# Nanobody edits against a Sphingomonadaceae response regulator

The target is a response regulator from Sphingomonadaceae, possibly just one domain of the protein. The site is a mostly helical surface with adjoining loops, where acidic and hydrophobic side chains sit close together.

Target sequence: MSIERVLIVEDEPLIAMMLEDFLEMLGKQLAGTCDTVQSALATIADERPDAAILDINLSGGEKSWAVADALAAAGIPFVLSSGGDEVTDGHADRPRLTKPYTMDGVEKALAALDT

Starting nanobody, 122 residues: QVQLVESGGGSAQPGGSLRLSCAVSGSAFSIYEMGWFRQAPGKQRELVARINRIDGSTNYADSVKGRFTISRDNGWNTVYLQSNSLKPEDSAVYYCNVEKIFLLLPTVEEYWGQGTQVTVSS

Structure prediction before any mutation:
């Protein structure tokens, strides 16, 4: 397994904390937890995650596509989290994770990144 | 191991300012609440300020309201205390405090820094 340090981009605190707990139980390390596009871009540069879980919709109706583009440019694999029927802007091939999250769902989504 | 390291303490004149910082290091964890406590010689440790991750709310001791401001960085790796209009009664050891909650196995863990001295001349 090559995925060890995971970035979380999620603006709802309880959801972010639950993902952090799932990563801990799966034996992963947290590269950072970010709730804005700006903070996520900074964390990618500073912490160099080897994977990410990226929520498409952030607060205020903001989409996270700039973060997806940065992850792709850096060669960092990522999972997209959504409400289920979002049209993916140029990232249709990424594994999906649908809310509400489960430990099994997160584990499977991260495993899809290793293939 | 989770470690909390305070900095920014020292001496100030009355009416002066100090900015305290607390850096959190160690393994990944879910921080629930961060704050500052203080203890003067012969007194019990008291809350100064705290900030909650869930709703972003802050809480201040009455003795520091309007003079102190708690804040944090975007990643919840550092908590700050901007301490303005300092008084001799603010002299104490200031401790950083973090509460971590594991939502899946409901347990609460609490971590304390080693403390940083603040001294305001009389």
């Amino acid at each position: 397994m090559s995925i060890e340090r995971v970035l979380i981009v999620e603006d709802e605190p309880l959801i972010a904390m639950m993902l952090e707990d799932f990563l801990e139980m799966l034996g992963k390390q947290l590269a950072g937890t970010c709730d804005t596009v700006q903070s996520a871009l900074a964390t990618i540069a500073d912490e160099r995650p080897d994977a990410a879980i990226l929520d498409i919709n952030l607060s205020g109706g903001e989409k996270s596509w700039a973060v997806a583009d940065a992850l792709a440019a850096a060669g960092i694999p990522f999972v997209l989290s959504s409400g289920g029927d979002e049209v993916t802007d140029g990232h249709a091939d990424r594994p999906r994770l649908t809310k509400p999250y489960t430990m099994d769902g997160v584990e499977k989504a991260l495993a899809a990144l290793d293939t | 191991q989770v470690q909390l390291v305070e900095s920014g303490g020292g001496s100030a004149q009355p009416g002066g300012s100090l900015r305290l910082s607390c850096a959190v290091s160690g393994s990944a964890f879910s921080i629930y609440e961060m704050g500052w406590f203080r203890q003067a010689p012969g007194k019990q440790r008291e809350l100064v300020a705290r900030i909650n991750r869930i709703d972003g709310s802050t809480n201040y001791a009455d003795s520091v309201k309007g003079r102190f401001t708690i804040s944090r960085d975007n990643g919840w790796n550092t908590v700050y205390l901007q301490s303005n209009s300092l008084k001799p009664e603010d002299s104490a050891v200031y401790y950083c405090n973090v509460e971590k909650i594991f939502l899946l196995l409901p347990t609460v863990e609490e971590y304390w820094g080693q403390g940083t001295q603040v001294t305001v001349s009389s």

Structures and binding outcomes alike were computed, and nothing was measured. Numbering runs sequentially along each chain rather than following an antibody scheme. Every edit was on the binder, and each variant was built from and compared with the best design so far.

## CDR1 and CDR3 along the target helix

With Y32→L in CDR1, predicted affinity increased. The tyrosine had packed against target M17, whereas the smaller leucine only grazed it, so the contacts don't explain the gain. L32 was carried forward.

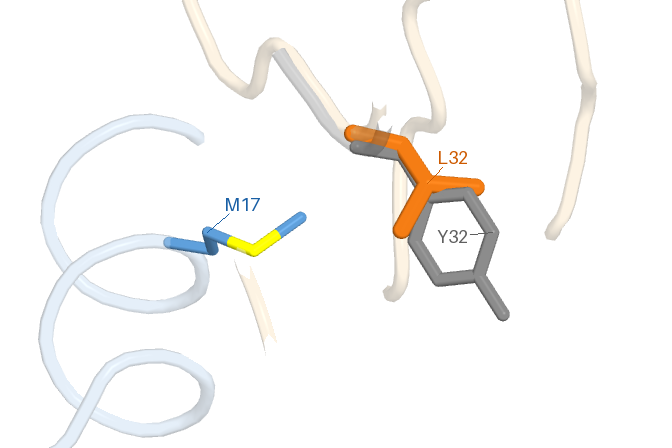
Y32→L beside target M17, with the old side chain gray, the new one orange and target residues blue, as in all the close-ups. The close-ups each come from a single predicted structure, whose polar contacts are dashed; the description keeps to bonds found in a majority of the models.

For S30→K/I101→T, the model indicated severely impaired binding, and it found no reliable pose. In CDR1, S30 had hydrogen-bonded to target D21 and the backbone of M17, and through its own backbone to E20. In CDR3, I101 had only brushed M17 and D21. Lysine may have been too long for the serine's niche despite the nearby acids, but the threonine could also have been responsible.

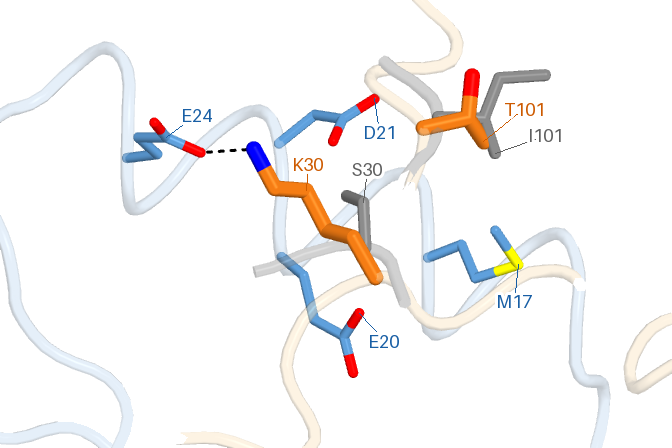
S30→K/I101→T with target M17, E20, D21 and E24.

The F29→W/I101→P variant was predicted to bind worse, again without a dependable pose. F29 in CDR1 had lain against target E20, L23, E24, Q29 and L30. Tryptophan might have crowded that patch, or proline might have distorted CDR3.

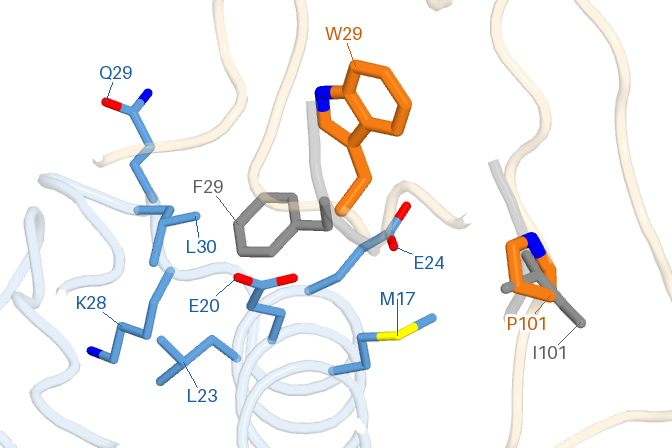
F29→W/I101→P with target M17, E20, L23, E24, K28, Q29 and L30.

For R53→N/L104→V, computed affinity was far lower, and the model could not place the binder with confidence. R53 in CDR2 had packed on target M17 and formed a salt bridge with E20, while L104 in CDR3 had rested against M18, D21 and F22. Both replacements were shorter and asparagine had no charge, so either could have cost the interface an anchor.

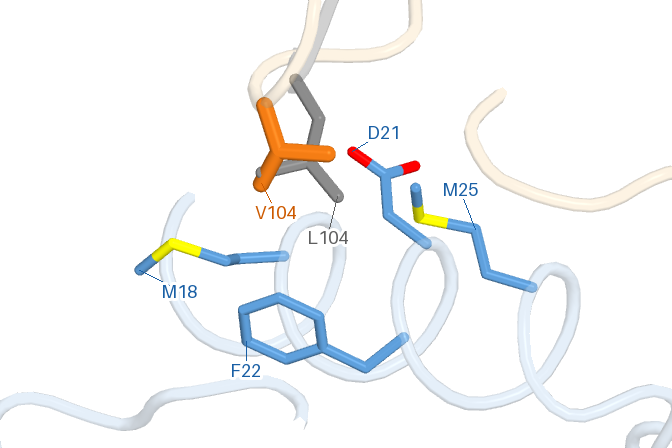
The L104→V edit with target M18, D21, F22 and M25.

After L104→P alone, the modelled interface was plausibly much less stable, with no trustworthy pose. Proline has less reach than leucine and restricts the backbone, so it probably could not preserve the fit against target M18, D21 and F22.

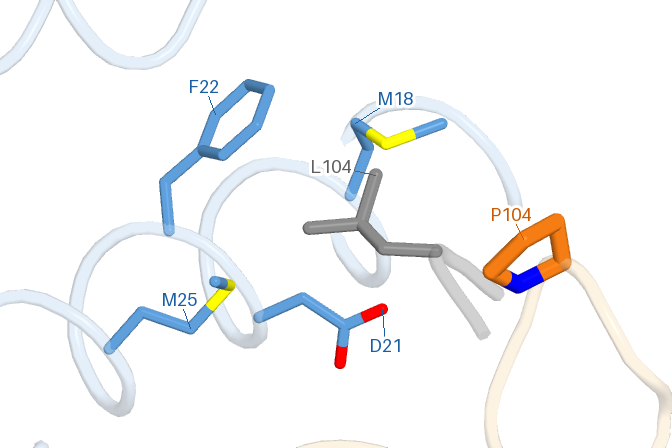
L104→P laid onto the earlier design's pose, with target M18, D21, F22 and M25.

## The acidic residues and neighboring hydrophobic patch

With F29→Y/K100→R, predicted affinity rose sharply. Y29 kept the packing on target E20, E24 and L30, gave up L23 and Q29, and added a hydrogen bond to the backbone of K28. In CDR3, K100 had hardly reached target E24, but R100 formed salt bridges with both D21 and E24. Arginine's broad guanidinium group is well suited to spanning neighboring carboxylates.

Elsewhere, binder S27 gained a hydrogen bond to the backbone of target L30, and binder I54 picked up packing on M17. Neither edit was tested alone, so the credit belongs to the pair, and both were kept.

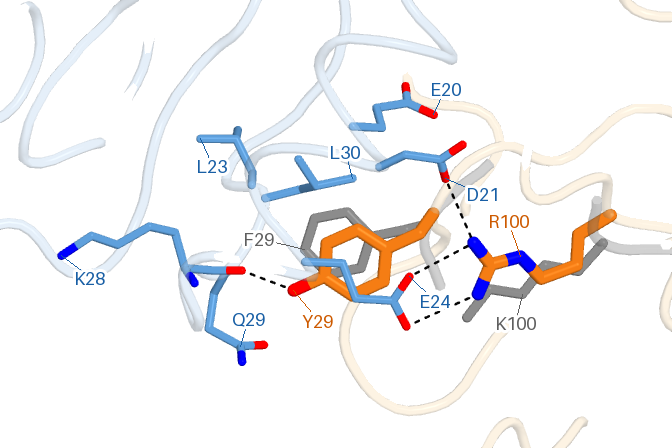
F29→Y/K100→R with target E20, D21, L23, E24, K28, Q29 and L30.

The model's result for S27→A/R53→K/F102→L was greatly weakened binding, with no credible pose. S27 in CDR1 had packed on and hydrogen-bonded to target L30, R53 had engaged M17 and E20, and F102 in CDR3 had covered D21 and M25. The edits removed a hydroxyl, a guanidinium and an aromatic ring at once. Keeping a positive charge at position 53 was not enough to preserve this combination.

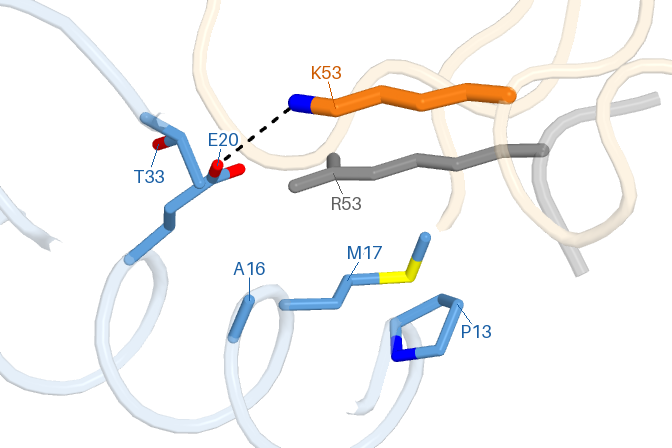
The R53→K edit with target P13, A16, M17, E20 and T33.

The I31→L variant was expected to bind far worse. This CDR1 isoleucine had made only glancing contact with target M17 and E20. Leucine still skimmed M17, but binder I54 lost its packing there. Such small changes hardly explain the drop, although the β-branched isoleucine may have helped shape the loop.

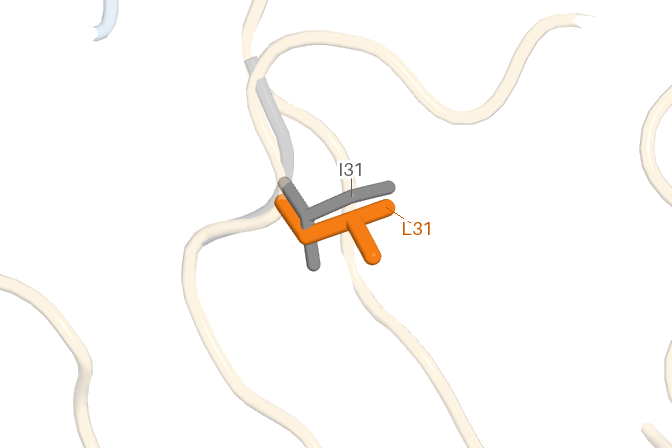
I31→L, with no target residue close enough to be drawn.

For G56→R/F102→R/L103→F, computed affinity was higher. G56 in CDR2 had made no lasting contact, whereas R56 formed a salt bridge with target D35. R102 traded the phenylalanine's packing on D21 and M25 for a salt bridge with D21. In CDR3, F103 kept the leucine's packing on M17 and M18 and its backbone hydrogen bond to D21, while adding packing on L14 and D21.

There were side effects in the binder: S30 switched from hydrogen bonding to packing against target D21, L32 lost packing on M17, and L104 came off M18. Positive charges facing acids and a larger ring on a hydrophobic patch both made chemical sense, but their shares could not be separated here. All three edits were carried forward.

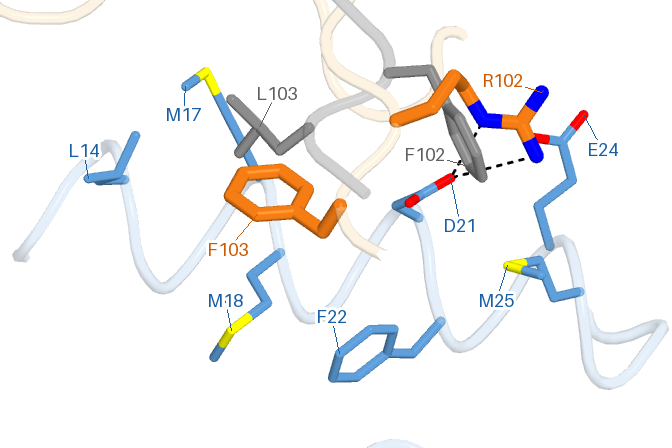
L103→F and F102→R with target L14, M17, M18, D21, F22, E24 and M25.

## Contacts around target M17 and D21

After S30→G, the predicted interface looked less stable. Glycine retained the backbone hydrogen bond to target E20 but lost the packing on M17 and D21. The small serine side chain seemed to fill useful space, and glycine may also have loosened CDR1.

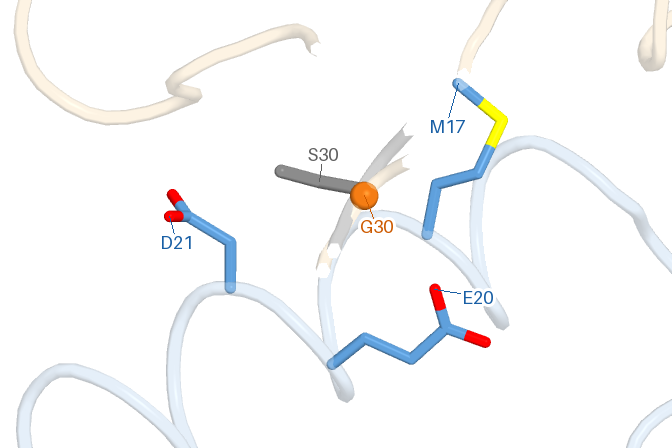
S30→G with target M17, E20 and D21.

With S30→G/R102→H, modelled affinity decreased. G30 again kept only its backbone bond, and H102 merely brushed target D21 and E24 in place of the arginine's salt bridge. Since S30→G had already been unfavorable alone, the histidine could not be blamed on this evidence.

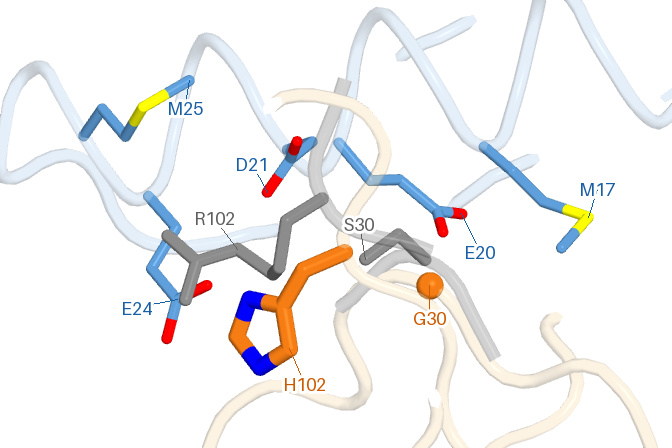
S30→G/R102→H with target M17, E20, D21, E24 and M25.

For S30→Y/L104→M, the model pointed to heavily impaired binding and gave no reliable pose. S30 had sat against target M17, E20 and D21, where a tyrosine might not fit. L104 by now packed on target F22, M25 and M103, and the unbranched, flexible methionine might have filled that patch less well. Either edit could have caused the loss.

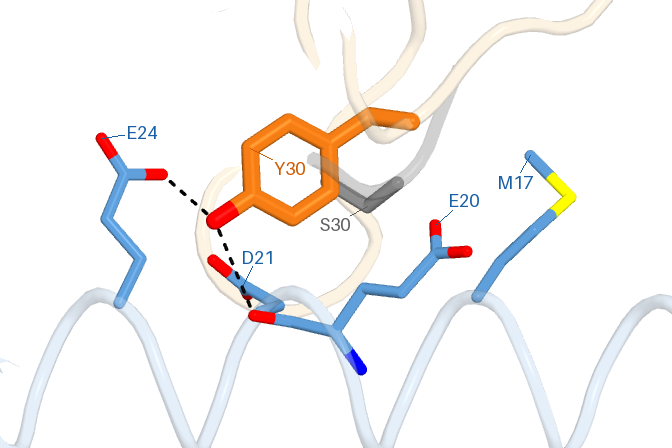
The S30→Y edit with target M17, E20, D21 and E24.

The R102→Y variant was predicted to bind about as well as the best design so far. The salt bridge to target D21 gave way to a faint contact, while binder L32 regained packing on M17. That bridge therefore appeared dispensable, perhaps because the regained packing offset it. R102 stayed in the design.

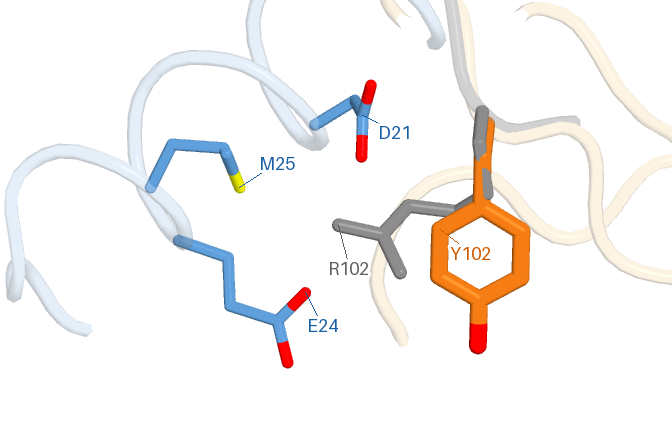
R102→Y with target D21, E24 and M25.

For Y29→F/L32→Y/F103→L, which restored three starting residues, computed affinity was far lower. The pose shifted, and neither F29 nor Y32 held a steady target contact. L103 still packed on target L14, M17 and M18 and kept its backbone bond to D21.

Binder S27 left target L30, and binder S30 left M17 and E20 to hydrogen-bond with the backbone of T33. New contacts from binder I31 to E20 and from the L104 backbone to D21 did not compensate. Losing the grip of Y29 was a plausible cause, but it was not isolated.

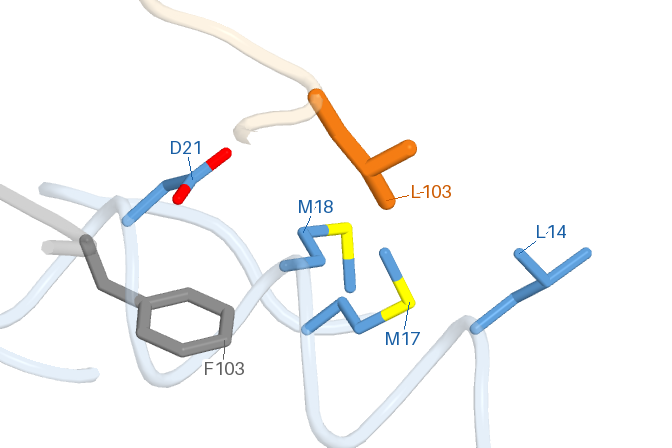
The F103→L edit with target L14, M17, M18 and D21, with the old binder laid onto the new pose.

After F103→L/P106→G, the modelled interface appeared less stable. L103 kept target M17, M18 and the backbone bond to D21, but lost the ring's packing on L14 and D21. Position 106 in CDR3 had no steady target contact with either residue.

Binder R102 lost its salt bridge, and binder S30 exchanged its packing on target M17 and D21 for a hydrogen bond to D21. Binder L32 and N74 gained packing on target M17 and S39, respectively. Reduced hydrophobic coverage could explain the result, as could a floppier loop without the proline.

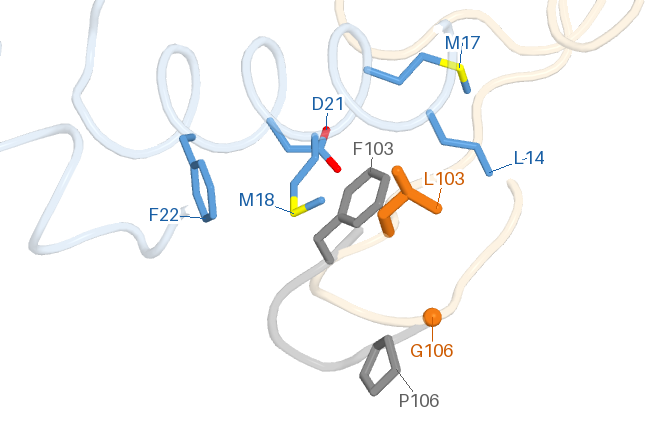
F103→L/P106→G with target L14, M17, M18, D21 and F22.

## CDR2 beside the target helix

With R53→G, predicted affinity fell steeply. The salt bridge to target E20 disappeared, and glycine barely reached P13 and M17. Binder S27 and I54 also lost their packing on target L30 and M17, respectively, suggesting that the arginine had helped seat the wider interface.

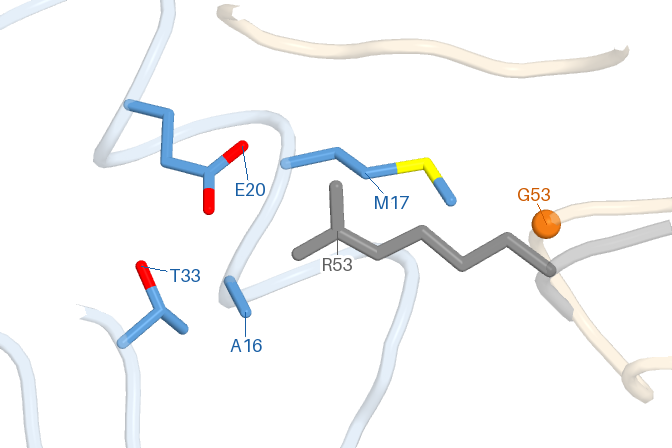
R53→G with target A16, M17, E20 and T33.

The model's output for R53→V was much poorer binding. Valine still packed on target M17, and binder R102 gained packing on D21, but the bridge to E20 was gone. Taken with the glycine result, this suggested that hydrophobic contact alone could not replace arginine's reach and charge.

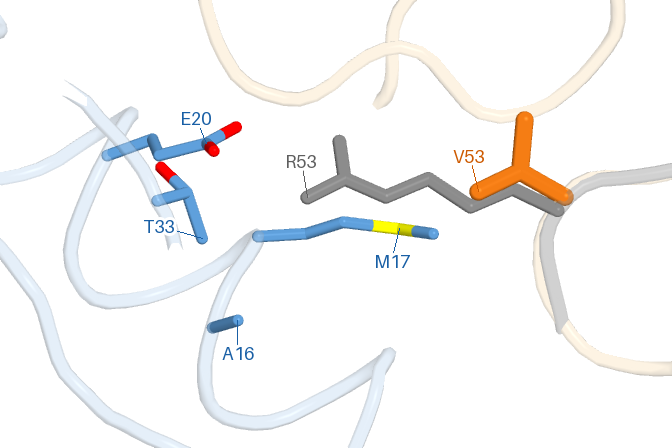
R53→V with target A16, M17, E20 and T33.

The I54→V variant was expected to bind essentially no differently. Shorter by one carbon, valine kept the packing on target L14 and lost M17, so that second contact seemed to contribute little. I54 was retained.

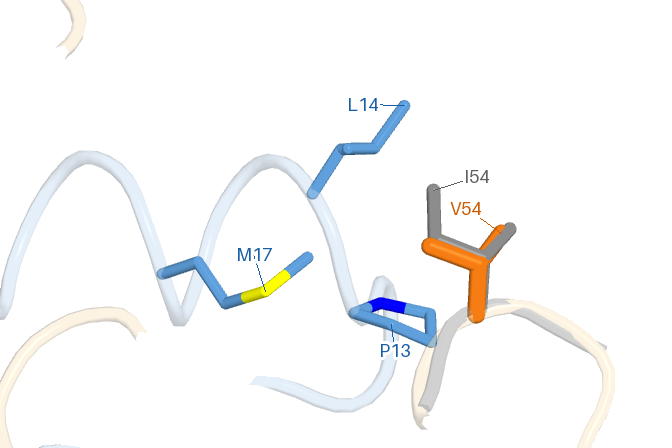
I54→V with target P13, L14 and M17.

## What this target wants from a binder

The best design overall combined Y32→L, F29→Y/K100→R and G56→R/F102→R/L103→F. It had a confidently modelled interface and was predicted to bind far better than the starting nanobody.

Final sequence: QVQLVESGGGSAQPGGSLRLSCAVSGSAYSILEMGWFRQAPGKQRELVARINRIDRSTNYADSVKGRFTISRDNGWNTVYLQSNSLKPEDSAVYYCNVERIRFLLPTVEEYWGQGTQVTVSS

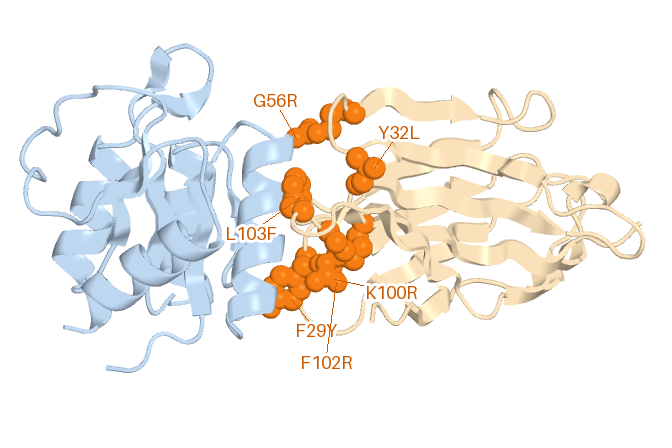
The whole final complex, with the target pale blue, the binder pale orange and side chains that differ from the start as orange spheres.

The predictions favor arginines facing the target's acids. The clearest case is binder R53, which pairs with E20 while lying against M17. Binder R100 at D21 and E24 and binder R56 at D35 fit the same pattern, although each arrived with other edits. Position 102 is more forgiving, with tyrosine doing about as well as arginine.

On the hydrophobic surface, the predictions favor binder L104 against target F22, M25 and M103, and either isoleucine or valine at binder position 54 against target L14. They also support binder F103 over target L14, M17 and M18, and binder Y29 beside the target K28 backbone and L30, though neither was tested alone. In CDR1 they prefer a compact serine at 30, isoleucine at 31 and leucine at 32.

The clearest things to avoid, by these predictions, are glycine or valine at binder position 53, proline at 104, glycine at 30 and leucine at 31. Large residues at 30 are suspect too, but were only tried in combination. Even a conservative swap at a residue with little target contact can carry a large predicted cost.